Biochemist: What surface does this nanobody cover on LtrA, the group II intron-encoded protein from Streptomyces?

Structural biologist: A largely helical, hydrophobic face. The complexes are models, and every binding outcome is a prediction drawn from them.

Biochemist: I number each chain sequentially, without an antibody scheme.

The target: MGWGGGRFDDLYNFVADPGFLLVAWDRVRGNKGSRTAGVDGRTARSVEAGQGVEDFLGGLRSQLKDRSFRPLPVRERMIPKAGGKLRRLGIATVTDRVVQASLKLVLEPIFEGLRS

The starting nanobody, our first working design: QVQLAETGGGLVQPGGARTLSCAASESLSSMVVVGWYRQAPGKPRELVAEIVLFGFINYGDSLKGRFTISRDNAANTVNLQMNNLAPEDTALYYCNAAAFAGSRLRQYWGQGTQVTVSS

Should I expect serine 27 to isoleucine with phenylalanine 56 to leucine to alter binding?

Structural biologist: Yes, the prediction is worse, with no reliable pose. The binder's Ser27 makes no steady contact, but its Phe56, in CDR2, lies against target Phe69, Pro71, Asp96, Val99 and Gln100. Leucine may cover that patch poorly.

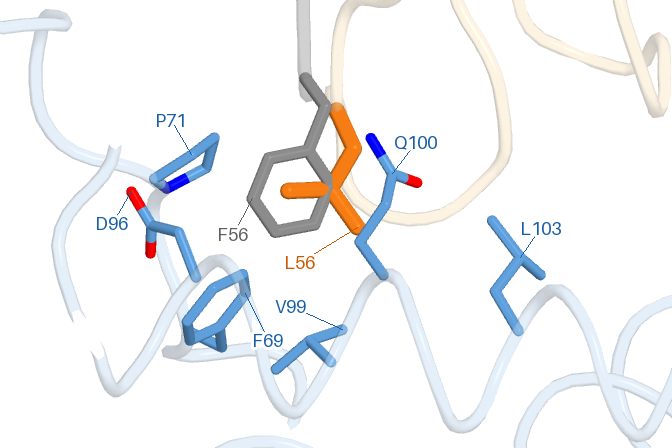
Phenylalanine 56 to leucine near target Phe69 and Pro71, with the old side chain gray, the new orange and target residues blue. Here and below, any dashes link polar atoms that lie close in one sampled model; the discussion ignores those that don't recur across predictions.

Biochemist: Which way do phenylalanine 100 to tyrosine and serine 103 to glutamate push predicted binding?

Structural biologist: Upward, so both enter the working design. In CDR3, Tyr100 keeps target Arg7 and Leu11 but loses Gly4 and Phe8. Glu103 packs against Arg7, which serine only grazes. Opposite charges may help, though neither replacement is tested alone.

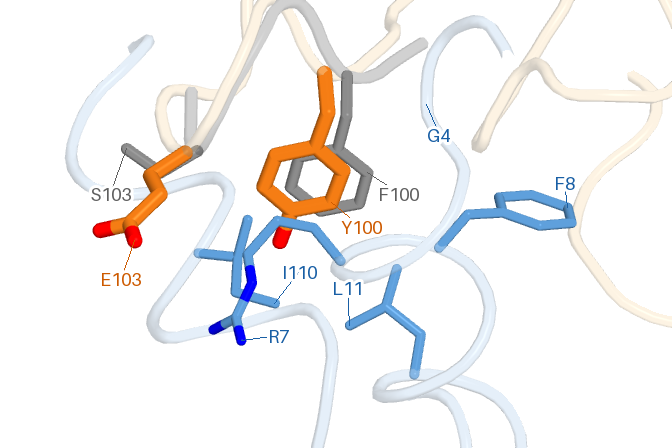
Phenylalanine 100 to tyrosine and serine 103 to glutamate near target Arg7 and Leu11.

Biochemist: Is predicted binding better after valine 32 to histidine, phenylalanine 54 to tryptophan, glycine 55 to tryptophan and leucine 105 to phenylalanine?

Structural biologist: No, it is predicted far worse, without a dependable pose. Binder Val32 sits on target Phe8, Leu11 and Phe111; Phe54 on Tyr12, Val15, Leu64 and Phe69; and Leu105 on Ile110, Phe111 and Leu114. Gly55 just brushes Pro71. Every replacement adds bulk, so crowding is plausible.

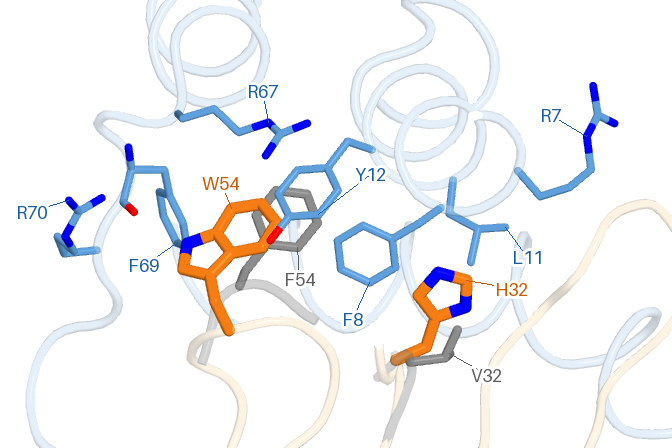
Phenylalanine 54 to tryptophan and valine 32 to histidine, overlaid on the earlier pose near target Phe8 and Tyr12.

Biochemist: Take leucine 53 to methionine, phenylalanine 54 to tyrosine, phenylalanine 56 to leucine and alanine 101 to glycine. Is that the better predicted binder?

Structural biologist: No, far worse, and its placement is uncertain. Binder Leu53 packs against target Phe8, Leu11, Tyr12 and Leu103, and Ala101 against Trp3. With both CDR2 rings changing too, I cannot single out a cause.

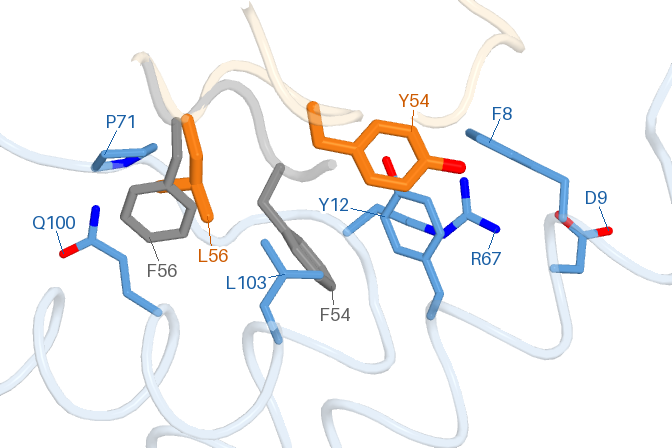
Phenylalanine 54 to tyrosine and phenylalanine 56 to leucine, overlaid on the earlier pose near target Tyr12 and Pro71.

Biochemist: Is weaker binding predicted for phenylalanine 56 to glutamine with leucine 105 to histidine?

Structural biologist: Yes, much weaker binding is predicted, and no convincing pose emerges. Both put polar groups where hydrophobic side chains cover the target, around Phe69 and Phe111 respectively. Burying them probably costs hydration with little return.

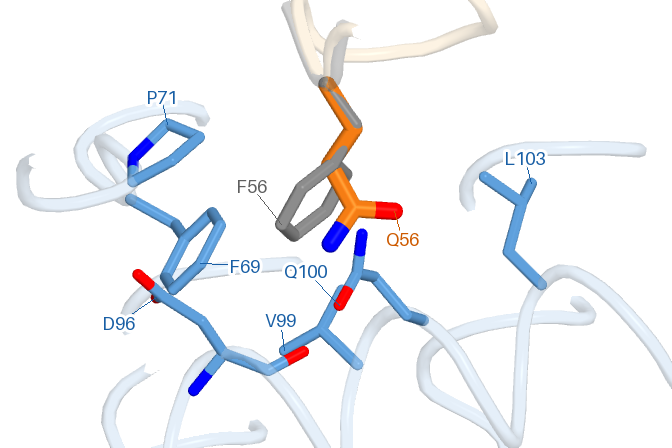
Phenylalanine 56 to glutamine, overlaid on the earlier pose near target Phe69 and Val99.

Biochemist: Should I expect phenylalanine 56 to glutamine with tyrosine 100 to isoleucine to leave binding intact?

Structural biologist: No, expect it to be far worse, with the pose unresolved. The binder loses rings at separate patches, including the one against target Arg7 and Leu11. Gln56 is shared with the previous trial, making it a suspect.

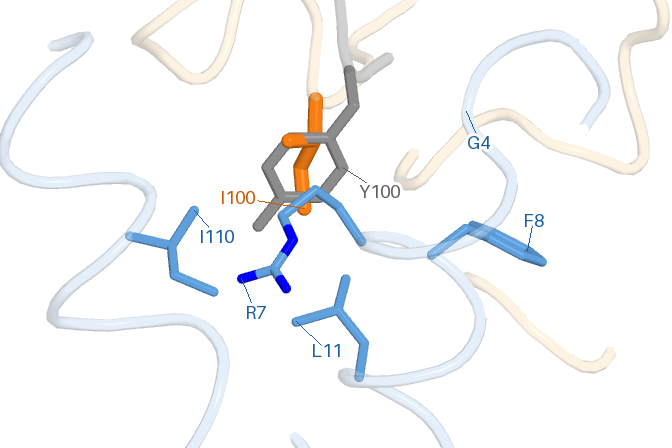
Tyrosine 100 to isoleucine, overlaid on the earlier pose near target Arg7 and Leu11.

Biochemist: Where do valine 33 to proline and leucine 53 to glutamate take predicted binding?

Structural biologist: Steeply downward, with no trustworthy pose. Proline could distort the backbone where binder Val33 meets target Phe111, while glutamate would bring charge into the oily patch around target Phe8 and Leu11.

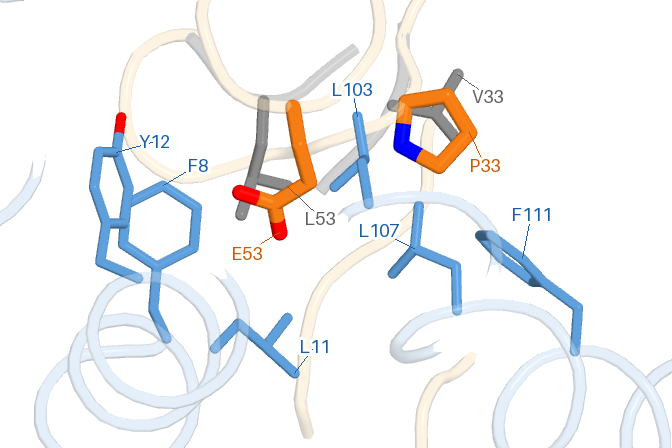
Leucine 53 to glutamate and valine 33 to proline, overlaid on the earlier pose near target Phe8 and Phe111.

Biochemist: Is modeled binding better after valine 33 to arginine and alanine 101 to valine?

Structural biologist: No, the prediction is far worse and the docking uncertain. Arginine puts a long, charged chain where a compact one meets target Phe111, and valine adds bulk beside target Trp3. Either might fit badly.

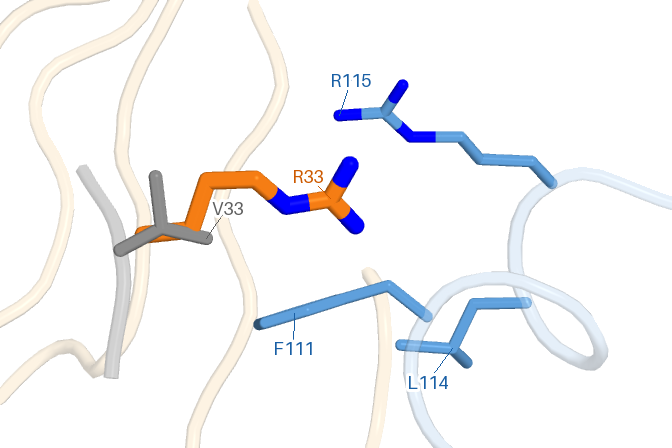
Valine 33 to arginine near target Phe111, Leu114 and Arg115.

Biochemist: Does serine 29 to methionine with phenylalanine 56 to asparagine give the better predicted binder?

Structural biologist: No, a far worse one, without a settled pose. Binder Ser29 only skims target Phe8, so I suspect the small, polar Asn56, which could hardly replace a ring's broad packing.

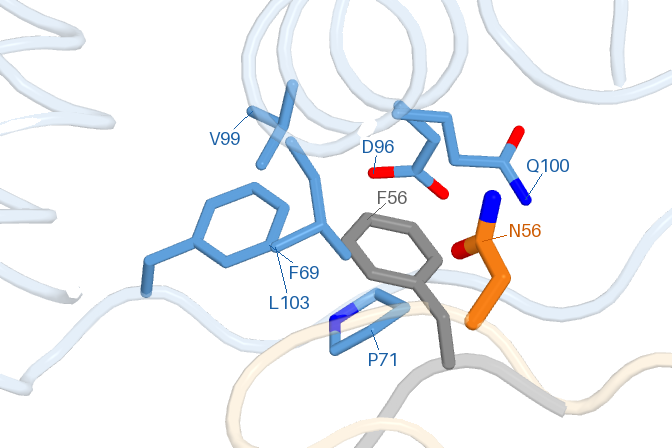
Phenylalanine 56 to asparagine, overlaid on the earlier pose near target Phe69 and Pro71.

Biochemist: Is weaker binding expected from valine 52 to leucine with alanine 98 to isoleucine?

Structural biologist: No, better binding is predicted, and both join the working design. Binder Leu52 keeps valine's contact with target Leu103, while Ile98 retains target Phe111 and also reaches Leu114. Fuller hydrophobic packing may outweigh the contacts lost elsewhere: binder Val2 and Glu26 with Trp3, and Val32 with Phe111.

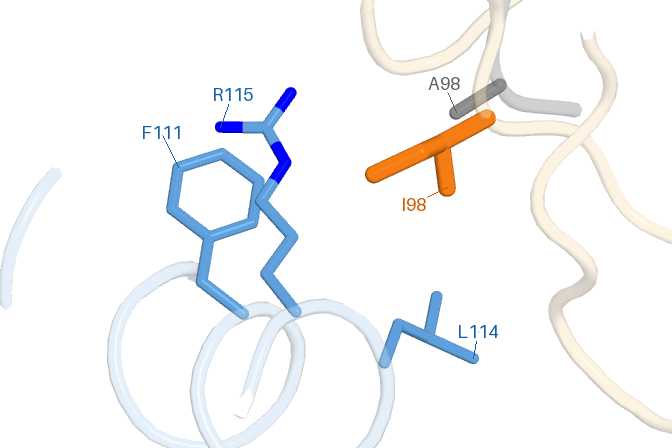
Alanine 98 to isoleucine near target Phe111 and Leu114.

Biochemist: Should I expect valine 32 to isoleucine, phenylalanine 54 to leucine, glycine 55 to serine and glutamate 103 to valine to change binding?

Structural biologist: Yes, the prediction is far worse, with no credible pose. Binder Glu103 now forms a salt bridge with target Arg7, which valine cannot make. The ring against target Tyr12 also goes, and the other replacements add bulk, so the causes are entangled.

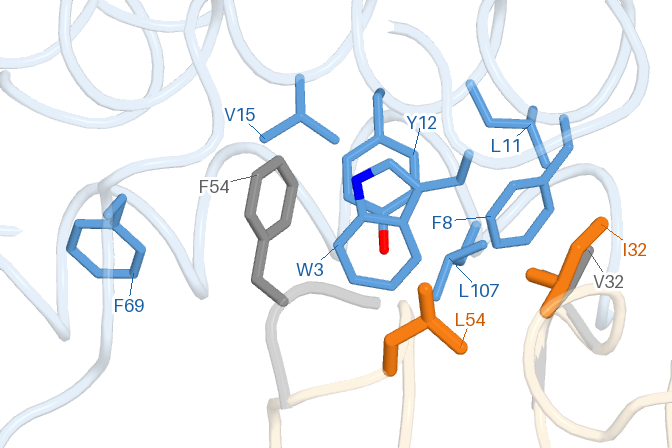
Phenylalanine 54 to leucine and valine 32 to isoleucine, overlaid on the earlier pose near target Phe8 and Tyr12.

Biochemist: In which direction do phenylalanine 56 to tryptophan and arginine 106 to isoleucine push predicted binding?

Structural biologist: Downward. Trp56 keeps phenylalanine's partners, while Ile106 loses a faint contact with target Leu114. The pose shifts: binder Glu50 gains a salt bridge to target Lys104, but binder Val33, Leu53 and Phe54 lose target Phe111, Leu103 and Val15 respectively. The larger ring may be displacing its neighbors.

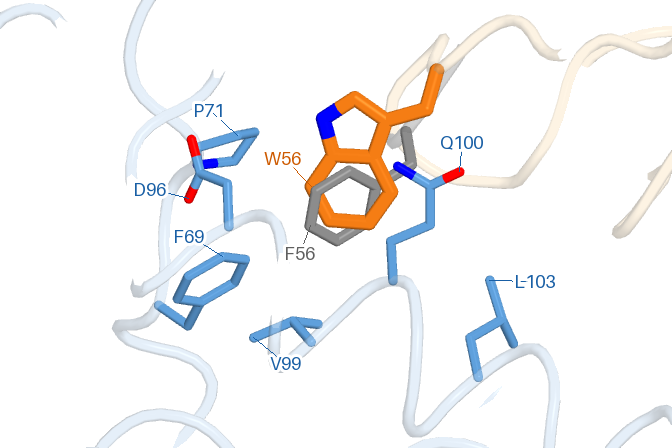
Phenylalanine 56 to tryptophan near target Phe69, Pro71 and Gln100.

Biochemist: Is predicted binding better after valine 32 to methionine and phenylalanine 56 to alanine?

Structural biologist: No, it is computed to be far worse, and the model cannot place it confidently. Alanine would leave the patch around target Phe69 largely bare, and methionine may be too long against target Phe8 and Leu11.

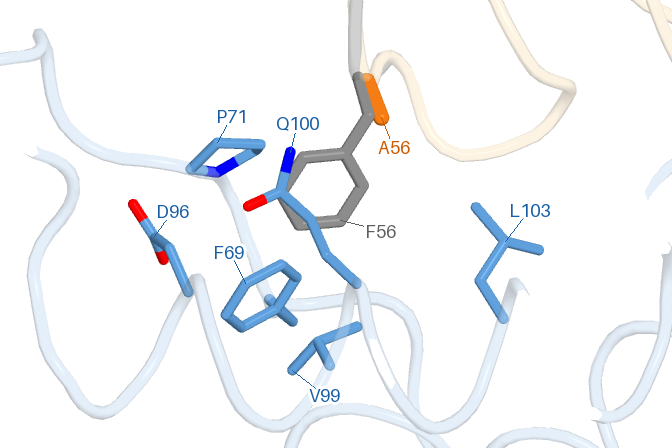
Phenylalanine 56 to alanine, overlaid on the earlier pose near target Phe69 and Val99.

Biochemist: Consider isoleucine 98 to serine, tyrosine 100 to aspartate, glutamate 103 to tyrosine and leucine 105 to alanine. Is that predicted to be the better binder?

Structural biologist: No, far worse, with a doubtful pose. Together they strip CDR3 of its salt bridge and of side chains covering target Phe8, Leu11, Ile110, Phe111 and Leu114. Aspartate's charge near target Arg7 apparently cannot compensate.

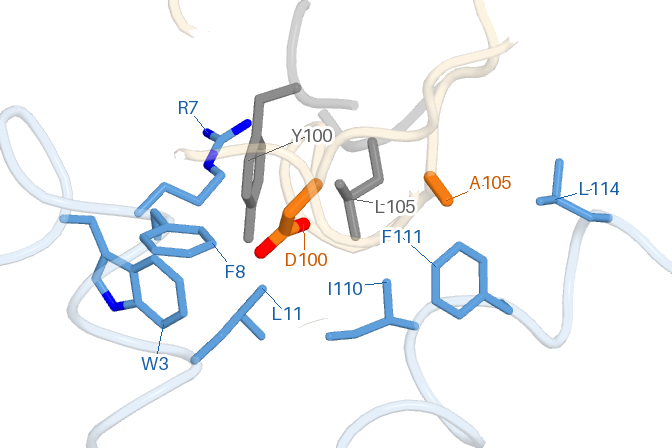
Tyrosine 100 to aspartate and leucine 105 to alanine near target Arg7, Leu11 and Ile110.

Biochemist: Would one anticipate a drop in predicted binding from phenylalanine 54 to leucine with glutamate 103 to leucine?

Structural biologist: Yes, weaker binding is predicted. Binder Leu54 keeps target Tyr12 but no longer reaches Val15, Leu64 or Phe69. The binder's new Leu103 loses target Arg7 and finds no steady partner. Both losses probably contribute.

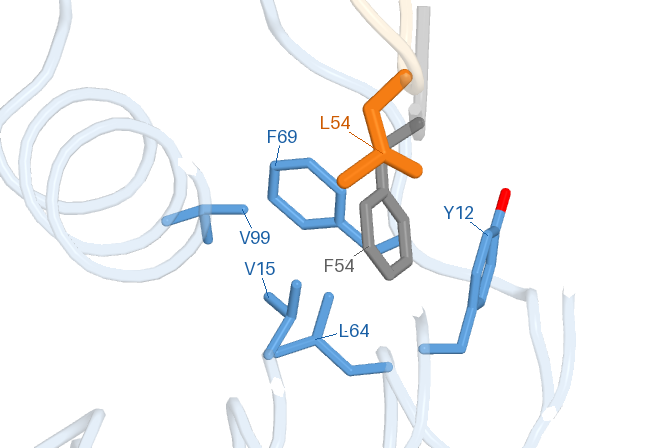
Phenylalanine 54 to leucine near target Tyr12, Val15, Leu64 and Phe69.

Biochemist: Should I expect serine 30 to isoleucine, leucine 52 to isoleucine, phenylalanine 56 to lysine and tyrosine 100 to arginine to alter binding?

Structural biologist: Yes, expect it to be far worse, with no clear pose. Positive charges replace packing rings, and Arg100 could repel target Arg7. The isoleucines, near target Phe8 and Leu103, look milder but cannot be judged separately.

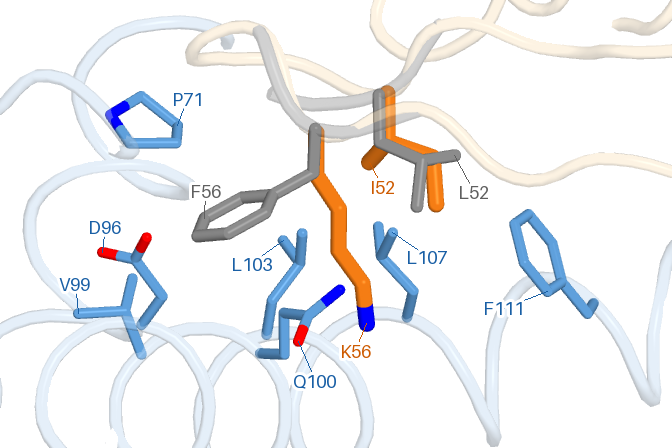
Phenylalanine 56 to lysine and leucine 52 to isoleucine, overlaid on the earlier pose near target Val99 and Leu103.

Biochemist: Which way do leucine 28 to isoleucine, serine 29 to methionine, valine 34 to isoleucine and phenylalanine 54 to tyrosine push predicted binding?

Structural biologist: Strongly upward, and all are kept. Binder Tyr54 preserves phenylalanine's packing and adds a hydrogen bond to the backbone of target Leu64. Positions 28 and 34 still lack steady contacts, and Met29, like serine, only brushes target Phe8. The hydrogen bond is a plausible cause, but it is not isolated. Tyr54 and Met29 each appear earlier in far worse variants, both lacking Phe56.

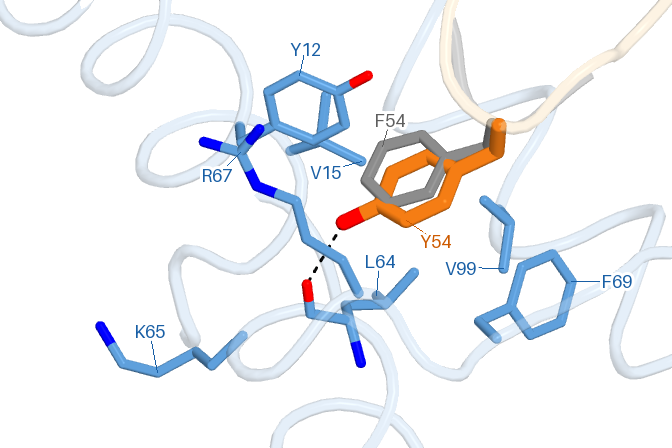
Phenylalanine 54 to tyrosine near target Tyr12, Val15, Leu64 and Phe69.

Biochemist: Which design is best overall?

Structural biologist: That one, predicted far better than the start, with a confidently modeled interface: QVQLAETGGGLVQPGGARTLSCAASESIMSMVVIGWYRQAPGKPRELVAEILLYGFINYGDSLKGRFTISRDNAANTVNLQMNNLAPEDTALYYCNAIAYAGERLRQYWGQGTQVTVSS

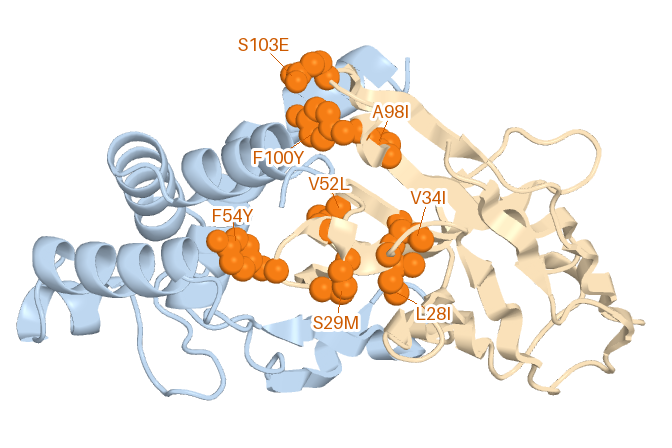
The final complex, with the target pale blue, the binder pale orange and side chains differing from the start as orange spheres.

Biochemist: So what does this target want?

Structural biologist: The predictions favor well-fitted hydrophobic side chains with polar partners alongside. In CDR2, that means leucines at 52 and 53 against target Leu103, tyrosine at 54 reaching the Leu64 backbone, and phenylalanine at 56 against Phe69 and Pro71. In CDR1, they favor compact valines at 32 and 33, on target Phe8 and Phe111 respectively. In CDR3, binder Ile98 and Leu105 cover target Ile110, Phe111 and Leu114, while Tyr100 and Glu103 supply a ring and a negative charge beside target Arg7.

They disfavor charged or polar side chains in the hydrophobic patches, extra bulk at 32 and 33, and leucine at 54. Every variant that replaces Phe56 is predicted worse, although each also carries another replacement.